# Designing a nanobody against a phosphatidylinositol kinase

The target is a phosphatidylinositol kinase from the Terrabacteria group.

Target sequence: MATYVRGQMVTDDNAAELIAALTYGDLKVTGRLVDASNATLFGEISVGEEVFNCIYKPVTGERPLWDFPDGTLANREFAAYLISEELGISCVPPTVLRDGPFGYGMVQLWIDIDEAIDLAELYRRDLLELRKIALFDAVINNTDRKIGHLLPISEEEIYGCDHGVTFHVDDKLRTVLWQWESEPLTASEKESLTALSLSLSGEVGERLTSLITADEIHALKLRVSRLINEGIFPSPSPDWPAVPWPPF

Starting nanobody, numbered sequentially: QVQLQESGGGLVQPGGSLTLSCAASGYTSSIYSMGWFRQAPGKENEGVAAIVVKSGLTTYADSVKGRFTISRDNAKDTVYLRMNSLKPEDTAIYYCASSVLKGGYSRDFYYWGQGTQVTVSS

Structure prediction before any mutation:
């Protein structure tokens, strides 16, 4: 029996199984954005009788950016996933790098959003899941946190997507989620950042060497240290636009 | 599978007004947002105004707020950019663009028109 898993919950109990399925399952492309400058493909991963919906972004479909090296966006998507997991935030859907029908790229579990949720109304609210994403964005130096990059299943479970433009050495944080600017970090948030700081000097740092540049890893370490030492959420840079255009 | 055609550009004196039109054709039901971008000589492409077709939510570049208005005629799949109080620095090629939404993912502006020249000159 082939089972279509709509809106499958990602839990601590099934995360490793999902990663294995995304990595080793049979990837079949089922649709694509027509004429997209970045090839974003919709697919199915089959493992036995189970079928998982996914997003597939092949490296060959990436559009050059003036301030990032060519061909690195898929790696940055995976690096963002690793950081999300290491922080204990888990705001990025399960993500892998693998070969697929259109070459090597990023494959990410599809999140069925609750389309009844009005994102234009939701994104300004003081929700824990949004606060987690705001901290995550500050860590990865996300330059493009638009309203449309929020994937709500409910007010209590919100994922982020589209993390390809991240980890730049210069502070370029650009987000719609500024409601916590300059607010103190909680003890739990500082503990998570401290754990990440240690891992960046160990296993996670080693994994990042194949994904982003050495200078970017160094900048990431400095950014995490600043967050811990200052103990507050960042505020908008006076030297860089603070909000994506368009924000939606 | 979406085609965009701009019109309404031209030469205008400072303080003048123009209205640009962008007609969409093809698979227009896939459009999430439409907007206007501009590129002045020697400068990078910049966003000017955009509108989400379903909700009517709009955004403007700071440099044009209060002077420019974006609107959409849903029956004609057309967006308009009404430009008032034009300044020499508004001189640029203006491009219409549209984005699509698939599976809850908003994407960058993907379909582009060929551009229409606006020149503000005394």
């Amino acid at each position: 029996m082939a089972t279509y898993v709509r809106g499958q919950m990602v839990t601590d109990d099934n995360a490793a199984e999902l990663i294995a399925a995304l990595t080793y399952g049979d990837l079949k492309v089922t649709g694509r954005l027509v004429d997209a400058s970045n090839a974003t493909l919709f697919g199915e991963i089959s493992v036995g009788e189970e079928v998982f919906n996914c997003i597939y972004k092949p490296v060959t479909g990436e559009r050059p950016l003036w301030d990032f090296p060519d061909g690195t966006l898929a790696n940055r998507e995976f690096a963002a996933y690793l950081i999300s997991e290491e922080l204990g935030i888990s705001c990025v859907p399960p993500t892998v790098l693998r070969d697929g029908p259109f070459g090597y790229g990023m494959v990410q579990l599809w999140i069925d959003i609750d389309e009844a949720i009005d994102l234009a109304e939701l994104y300004r609210r003081d929700l824990l899941e949004l606060r987690k994403i705001a901290l995550f964005d500050a860590v990865i130096n996300n330059t493009d946190r638009k309203i449309g990059h929020l994937l709500p299943i409910s007010e209590e479970e919100i994922y982020g997507c589209d993390h390809g433009v991240t980890f730049h050495v210069d502070d370029k944080l650009r987000t719609v989620l500024w409601q916590w600017e300059s607010e103190p970090l909680t003890a739990s948030e500082k503990e998570s950042l401290t754990a990440l700081s240690l891992s960046l000097s160990g296993e996670v740092g080693e994994r990042l060497t194949s994904l982003i540049t050495a200078d970017e890893i160094h900048a990431l370490k400095l950014r995490v240290s600043r967050l811990i030492n200052e103990g507050i959420f960042p505020s908008p840079s006076p030297d860089w636009p603070a909000v994506p255009w368009p924000p939606f | 599978q979406v085609q965009l055609q701009e019109s309404g550009g031209g030469l205008v004196q400072p303080g003048g007004s123009l209205t640009l039109s962008c007609a969409a054709s093809g698979y227009t039901s896939s459009i999430y947002s439409m907007g206007w971008f501009r590129q002045a000589p020697g400068k990078e492409n910049e966003g000017v105004a955009a509108i989400v077709v379903k909700s009517g939510l709009t955004t403007y570049a700071d440099s044009v707020k209060g002077r420019f208005t974006i609107s959409r005629d849903n029956a004609k799949d057309t967006v308009y950019l009404r430009m008032n109080s034009l300044k020499p620095e508004d001189t640029a090629i203006y491009y219409c663009a549209s984005s699509v939404l698939k599976g809850g993912y908003s994407r960058d502006f993907y379909y582009w028109g060929q551009g229409t020249q606006v020149t503000v000159s005394s």

Every structure and every effect on binding described here is a computed prediction, not a measurement.

## The target's tail and the binder's CDR3

Round 1. What does Leu57Lys + Ser106Gly do to the starting design, our first parent?

Result: It ranks lower. Binder Leu57, in CDR2, lies against target Ala120 and the C-terminal Phe248, while Ser106 in CDR3 has no stable partner. The variant cannot be placed reliably. A charge may suit that nonpolar patch poorly, but either mutation could be responsible.

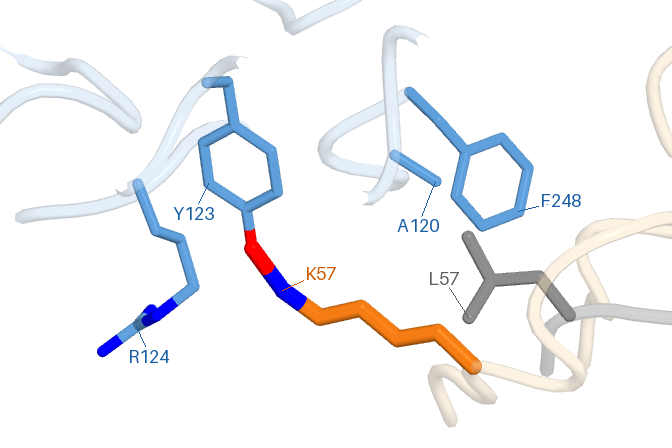
Leu57Lys near target Ala120 and Phe248, with the old side chain gray, the new one orange and target residues blue. These views use one predicted model apiece and draw its polar contacts as dashes; the description keeps to bonds found in a majority of the models.

Round 2. How does Thr59Met + Val100Phe fare?

Result: The pair ranks lower, with no dependable binding mode. Binder Thr59, in CDR2, rests along the target's tail, Trp245 to Phe248; Val100 in CDR3 makes no lasting contact. Both side chains grow, so crowding is possible.

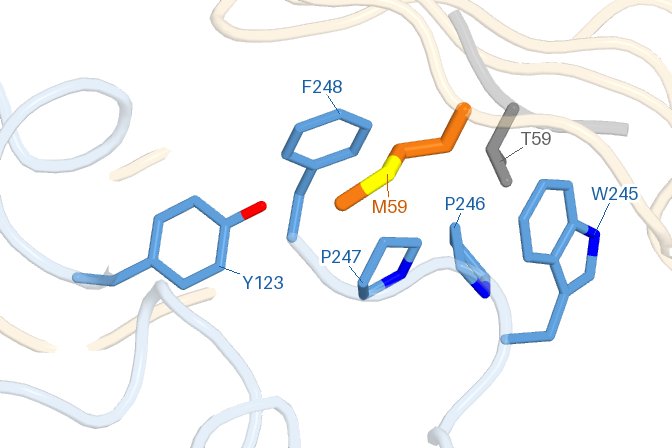
Thr59Met beside target Trp245, Pro246, Pro247 and Phe248.

Round 3. What about Val100Arg + Ser106His, both in CDR3?

Result: This ranks below the parent. Neither original residue touches the target consistently, so lost contacts do not explain why the placement becomes uncertain.

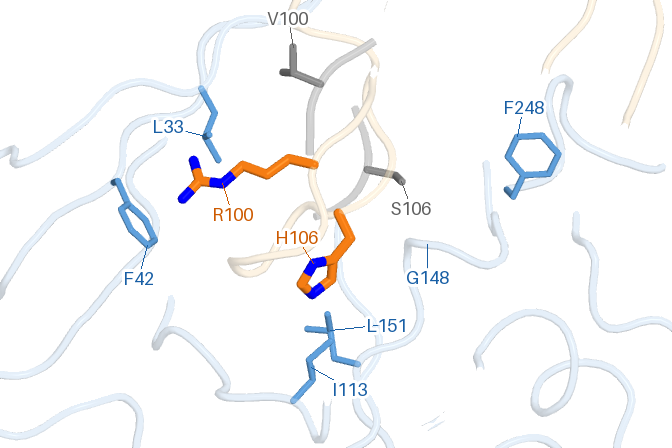
Val100Arg + Ser106His with target Leu33, Phe42, Ile113, Gly148, Leu151 and Phe248.

Round 4. What follows from Tyr32Phe + Ser33Phe in CDR1?

Result: A lower rank, and no trustworthy model of the complex. Both original residues meet target Phe248. Losing their hydroxyls or adding bulk at binder position 33 could each be the cause.

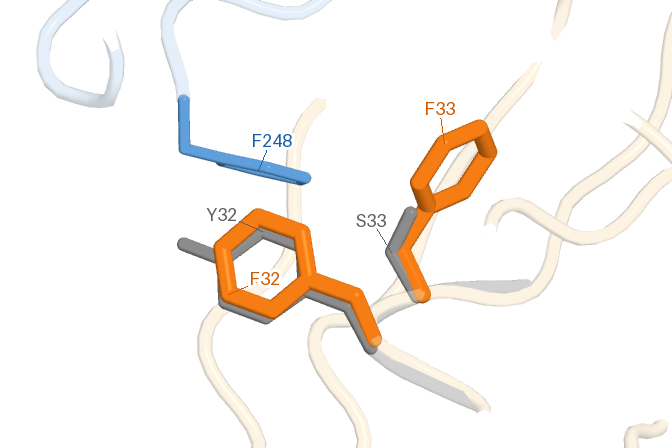
Tyr32Phe + Ser33Phe near target Phe248, with the variant laid onto the parent's pose.

## The target's Val34 loop and the binder's CDR2

Round 5. Does Tyr110Glu in CDR3 change the ranking?

Result: It ranks about level, and the parent stays. The tyrosine leans on target Val34 and Asp35, whereas glutamate only grazes Val34. The ring seems to contribute little here.

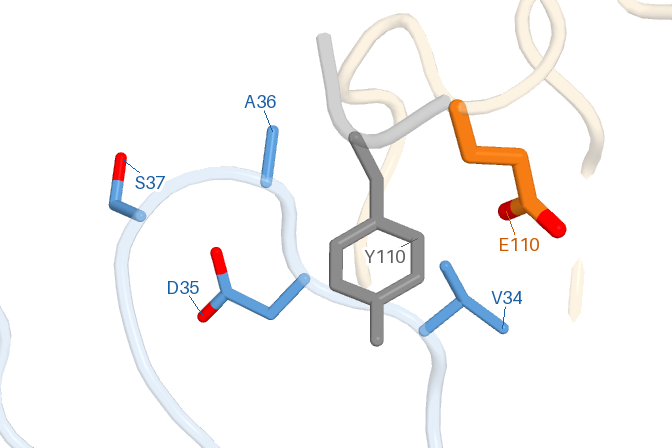
Tyr110Glu beside target Val34, Asp35, Ala36 and Ser37.

Round 6. What does Val52Ala do in CDR2?

Result: It ranks higher and becomes the parent. Alanine keeps valine's contact with target Phe248, and binder Tyr111 now reaches target Val34. The smaller side chain may let the nanobody settle more closely.

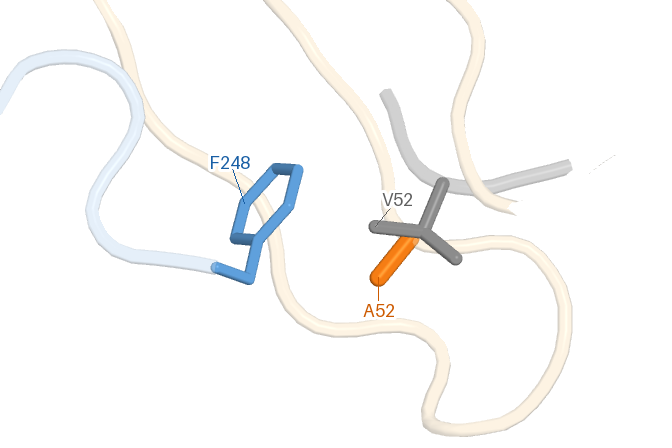
Val52Ala next to target Phe248.

Round 7. How does Tyr32Leu + Leu57Tyr compare with this parent?

Result: It ranks far lower, with no convincing placement. Both binder positions border target Phe248, and Leu57 also meets Ala120. Exchanging ring and branched side chain keeps the composition but probably spoils the fit.

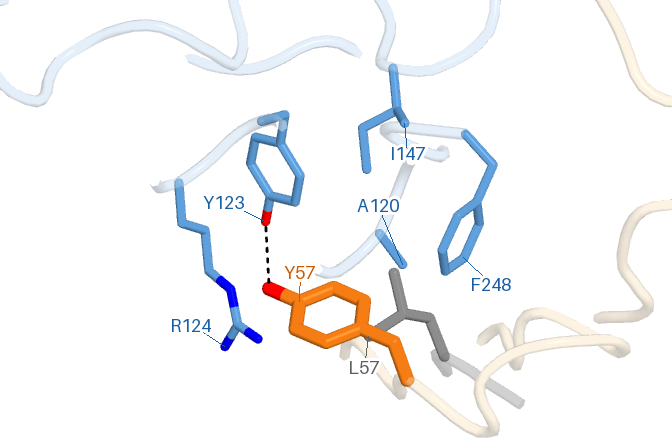
Leu57Tyr among target Ala120, Tyr123, Arg124, Ile147 and Phe248.

Round 8. And Ser55Thr + Gly103Glu?

Result: The design ranks much lower, its orientation unresolved. Binder Ser55 in CDR2 only brushes target Ala120, and Gly103 in CDR3 skims target Trp110 and Ile111. Glutamate may restrict the loop or put charge against nonpolar surface, though its effect is not isolated.

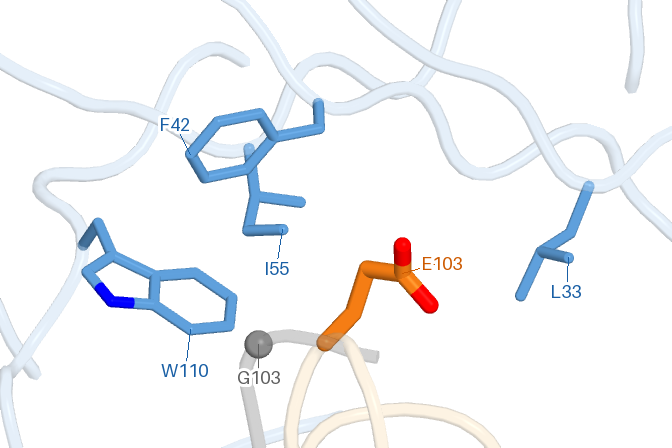
Gly103Glu near target Leu33, Phe42, Ile55 and Trp110.

## CDR3 and the residues around target Phe248

Round 9. What happens with Ser106Val in CDR3?

Result: It ranks far higher and is carried forward. Serine, which touches target Leu33 in this parent, gives way to a valine against target Gly148. Binder Arg107 gains contact with target Val34 and a hydrogen bond to Ser37, and binder Gln1 gains a backbone hydrogen bond with target Asp35. Branched valine may steady the loop and position its neighbour.

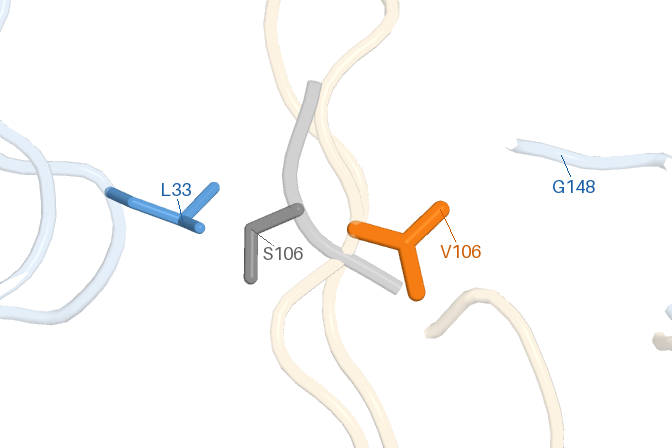
Ser106Val with target Leu33 and Gly148.

Round 10. What is the effect of Ala50Gly in CDR2?

Result: A far lower rank, and the binding mode becomes doubtful. The alanine nestles against target Trp245, Pro246 and Phe248. Removing its methyl group probably leaves a gap or loosens the backbone.

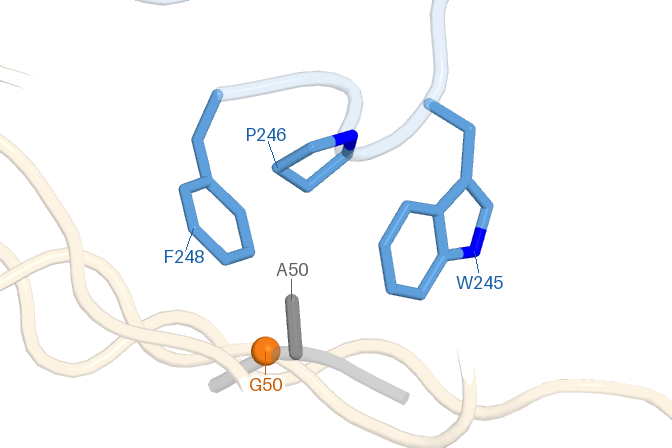
Ala50Gly beside target Trp245, Pro246 and Phe248.

Round 11. Where does Tyr105Val in CDR3 land?

Result: It ranks far below the parent. Tyrosine contacts target Ile55 and Cys161 and hydrogen-bonds to Gln108; valine keeps only Cys161. Binder Arg107 and Tyr110 pick up contact with target Asp35, but the hydrogen bonds gained in round 9 disappear. Valine apparently lacks the reach to anchor the loop.

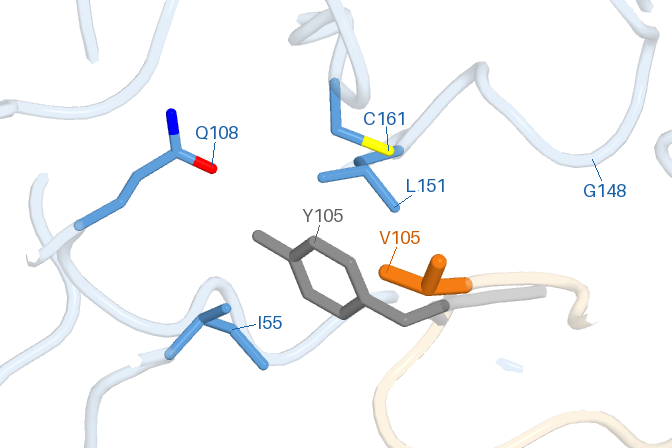
Tyr105Val among target Ile55, Gln108, Gly148, Leu151 and Cys161.

Round 12. How does Tyr32Met fare in CDR1?

Result: It ranks far lower, with no reliable placement. Flexible methionine replaces the ring against target Phe248. This mutation stands alone, so together with rounds 4 and 7 it suggests that tyrosine itself matters here.

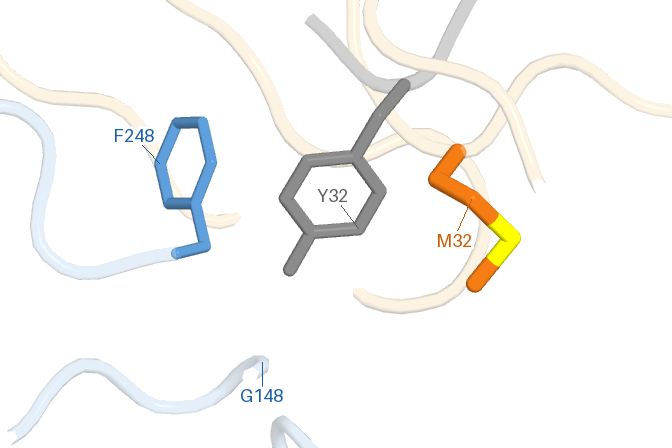
Tyr32Met near target Gly148 and Phe248.

Round 13. What comes of Ser55Met + Leu101Arg?

Result: The pair ranks higher and becomes the parent. Where serine hardly reached target Ala120, methionine lies against Leu119, Ala120, Ile147 and Phe248. In CDR3, arginine trades leucine's faint touch on target Leu33 for a salt bridge with Glu115. Binder Tyr105 now meets target Leu151 and hydrogen-bonds to the Ile111 backbone instead of Gln108, while binder Gln1 loses its bond. Either mutation, or both, could account for the gain.

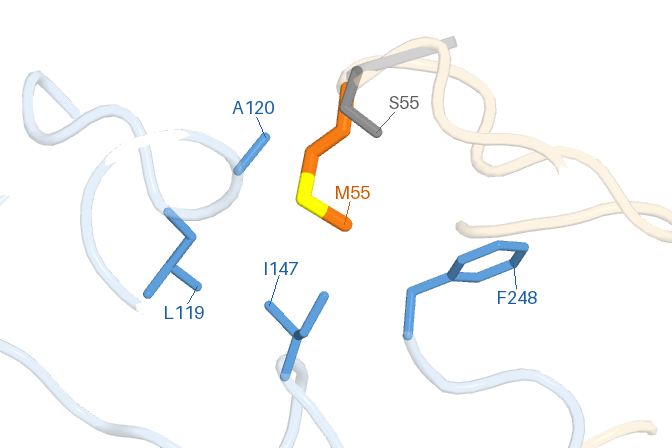
Ser55Met against target Leu119, Ala120, Ile147 and Phe248.

Round 14. What does Met55Phe + Gly104Trp do?

Result: It ranks much lower. Phenylalanine keeps target Leu119 and Ala120 but loses Ile147 and Phe248. In CDR3, where glycine scarcely touched the target, tryptophan takes over binder Tyr105's site: target Ile55, Trp110, Leu151, Cys161 and the Ile111 backbone hydrogen bond. Tyr105 shifts to target Thr40 and Lys57. The displacement, the poorer reach of Phe55, or both may be costly.

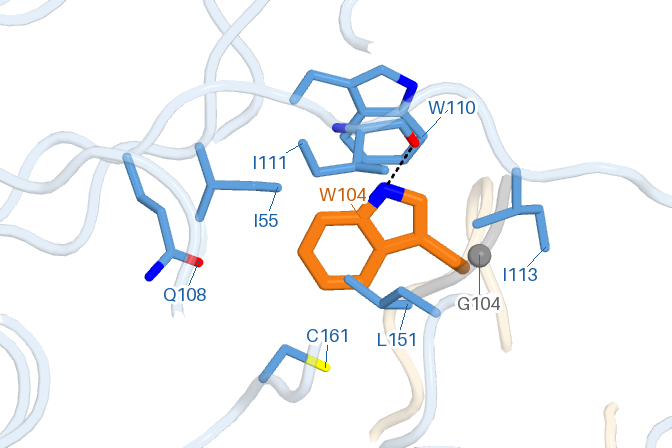
Gly104Trp among target Ile55, Trp110, Ile111, Leu151 and Cys161.

Round 15. What about Thr59Ser in CDR2?

Result: The rank barely moves, and the parent stays. Threonine spans target Trp245 to Phe248; serine touches only Trp245 but adds a hydrogen bond to it, which may offset the lost packing.

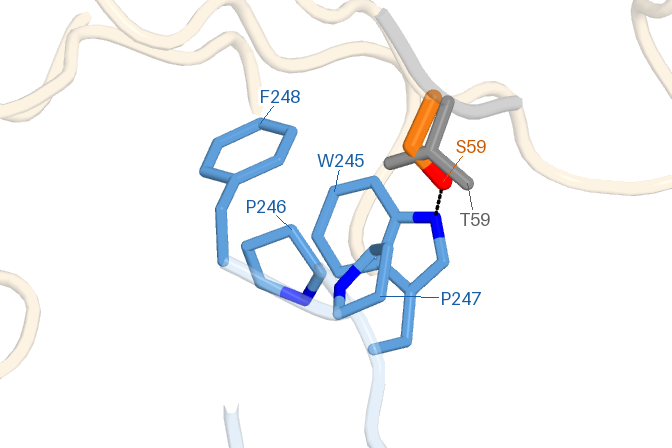
Thr59Ser beside target Trp245, Pro246, Pro247 and Phe248.

## What this target wants

The best design carries Val52Ala + Ser55Met + Leu101Arg + Ser106Val. It ranks far higher than the start and has a confidently predicted interface.

Final sequence: QVQLQESGGGLVQPGGSLTLSCAASGYTSSIYSMGWFRQAPGKENEGVAAIAVKMGLTTYADSVKGRFTISRDNAKDTVYLRMNSLKPEDTAIYYCASSVRKGGYVRDFYYWGQGTQVTVSS

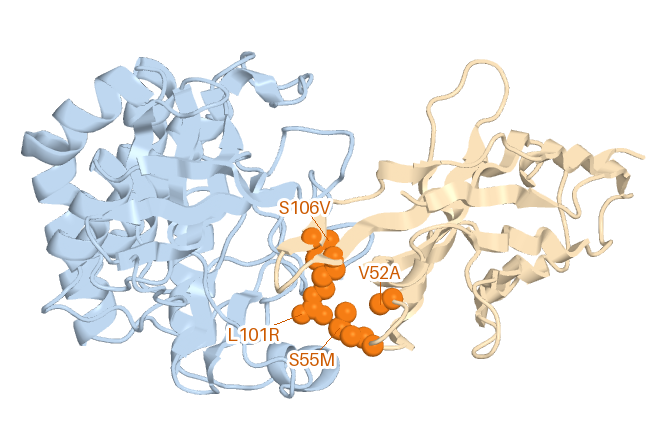
The final complex, target pale blue and binder pale orange, with side chains that differ from the start as orange spheres.

Around the target's tail, Trp245 to Phe248, the predictions favor a close, largely nonpolar fit. On the binder, that means Tyr32, alanine at 50 and 52, and small threonine or serine at 59. Leu57 and flexible Met55 link the tail to the target's Ala120 helix, though neither was tested alone.

In CDR3, they favor Tyr105, long enough to reach target Ile55 and Leu151 and offer a hydrogen bond, and Val106 against target Gly148. Binder Arg101 and Asp108 are modelled pairing with target Glu115 and Lys146, while binder position 110 appears tolerant.

The predictions argue against replacing binder Tyr32, shortening Tyr105 or reducing Ala50 to glycine. More tentatively, since these came in paired mutations, they disfavor charge or rings at binder position 57 and large side chains in place of Gly103 and Gly104.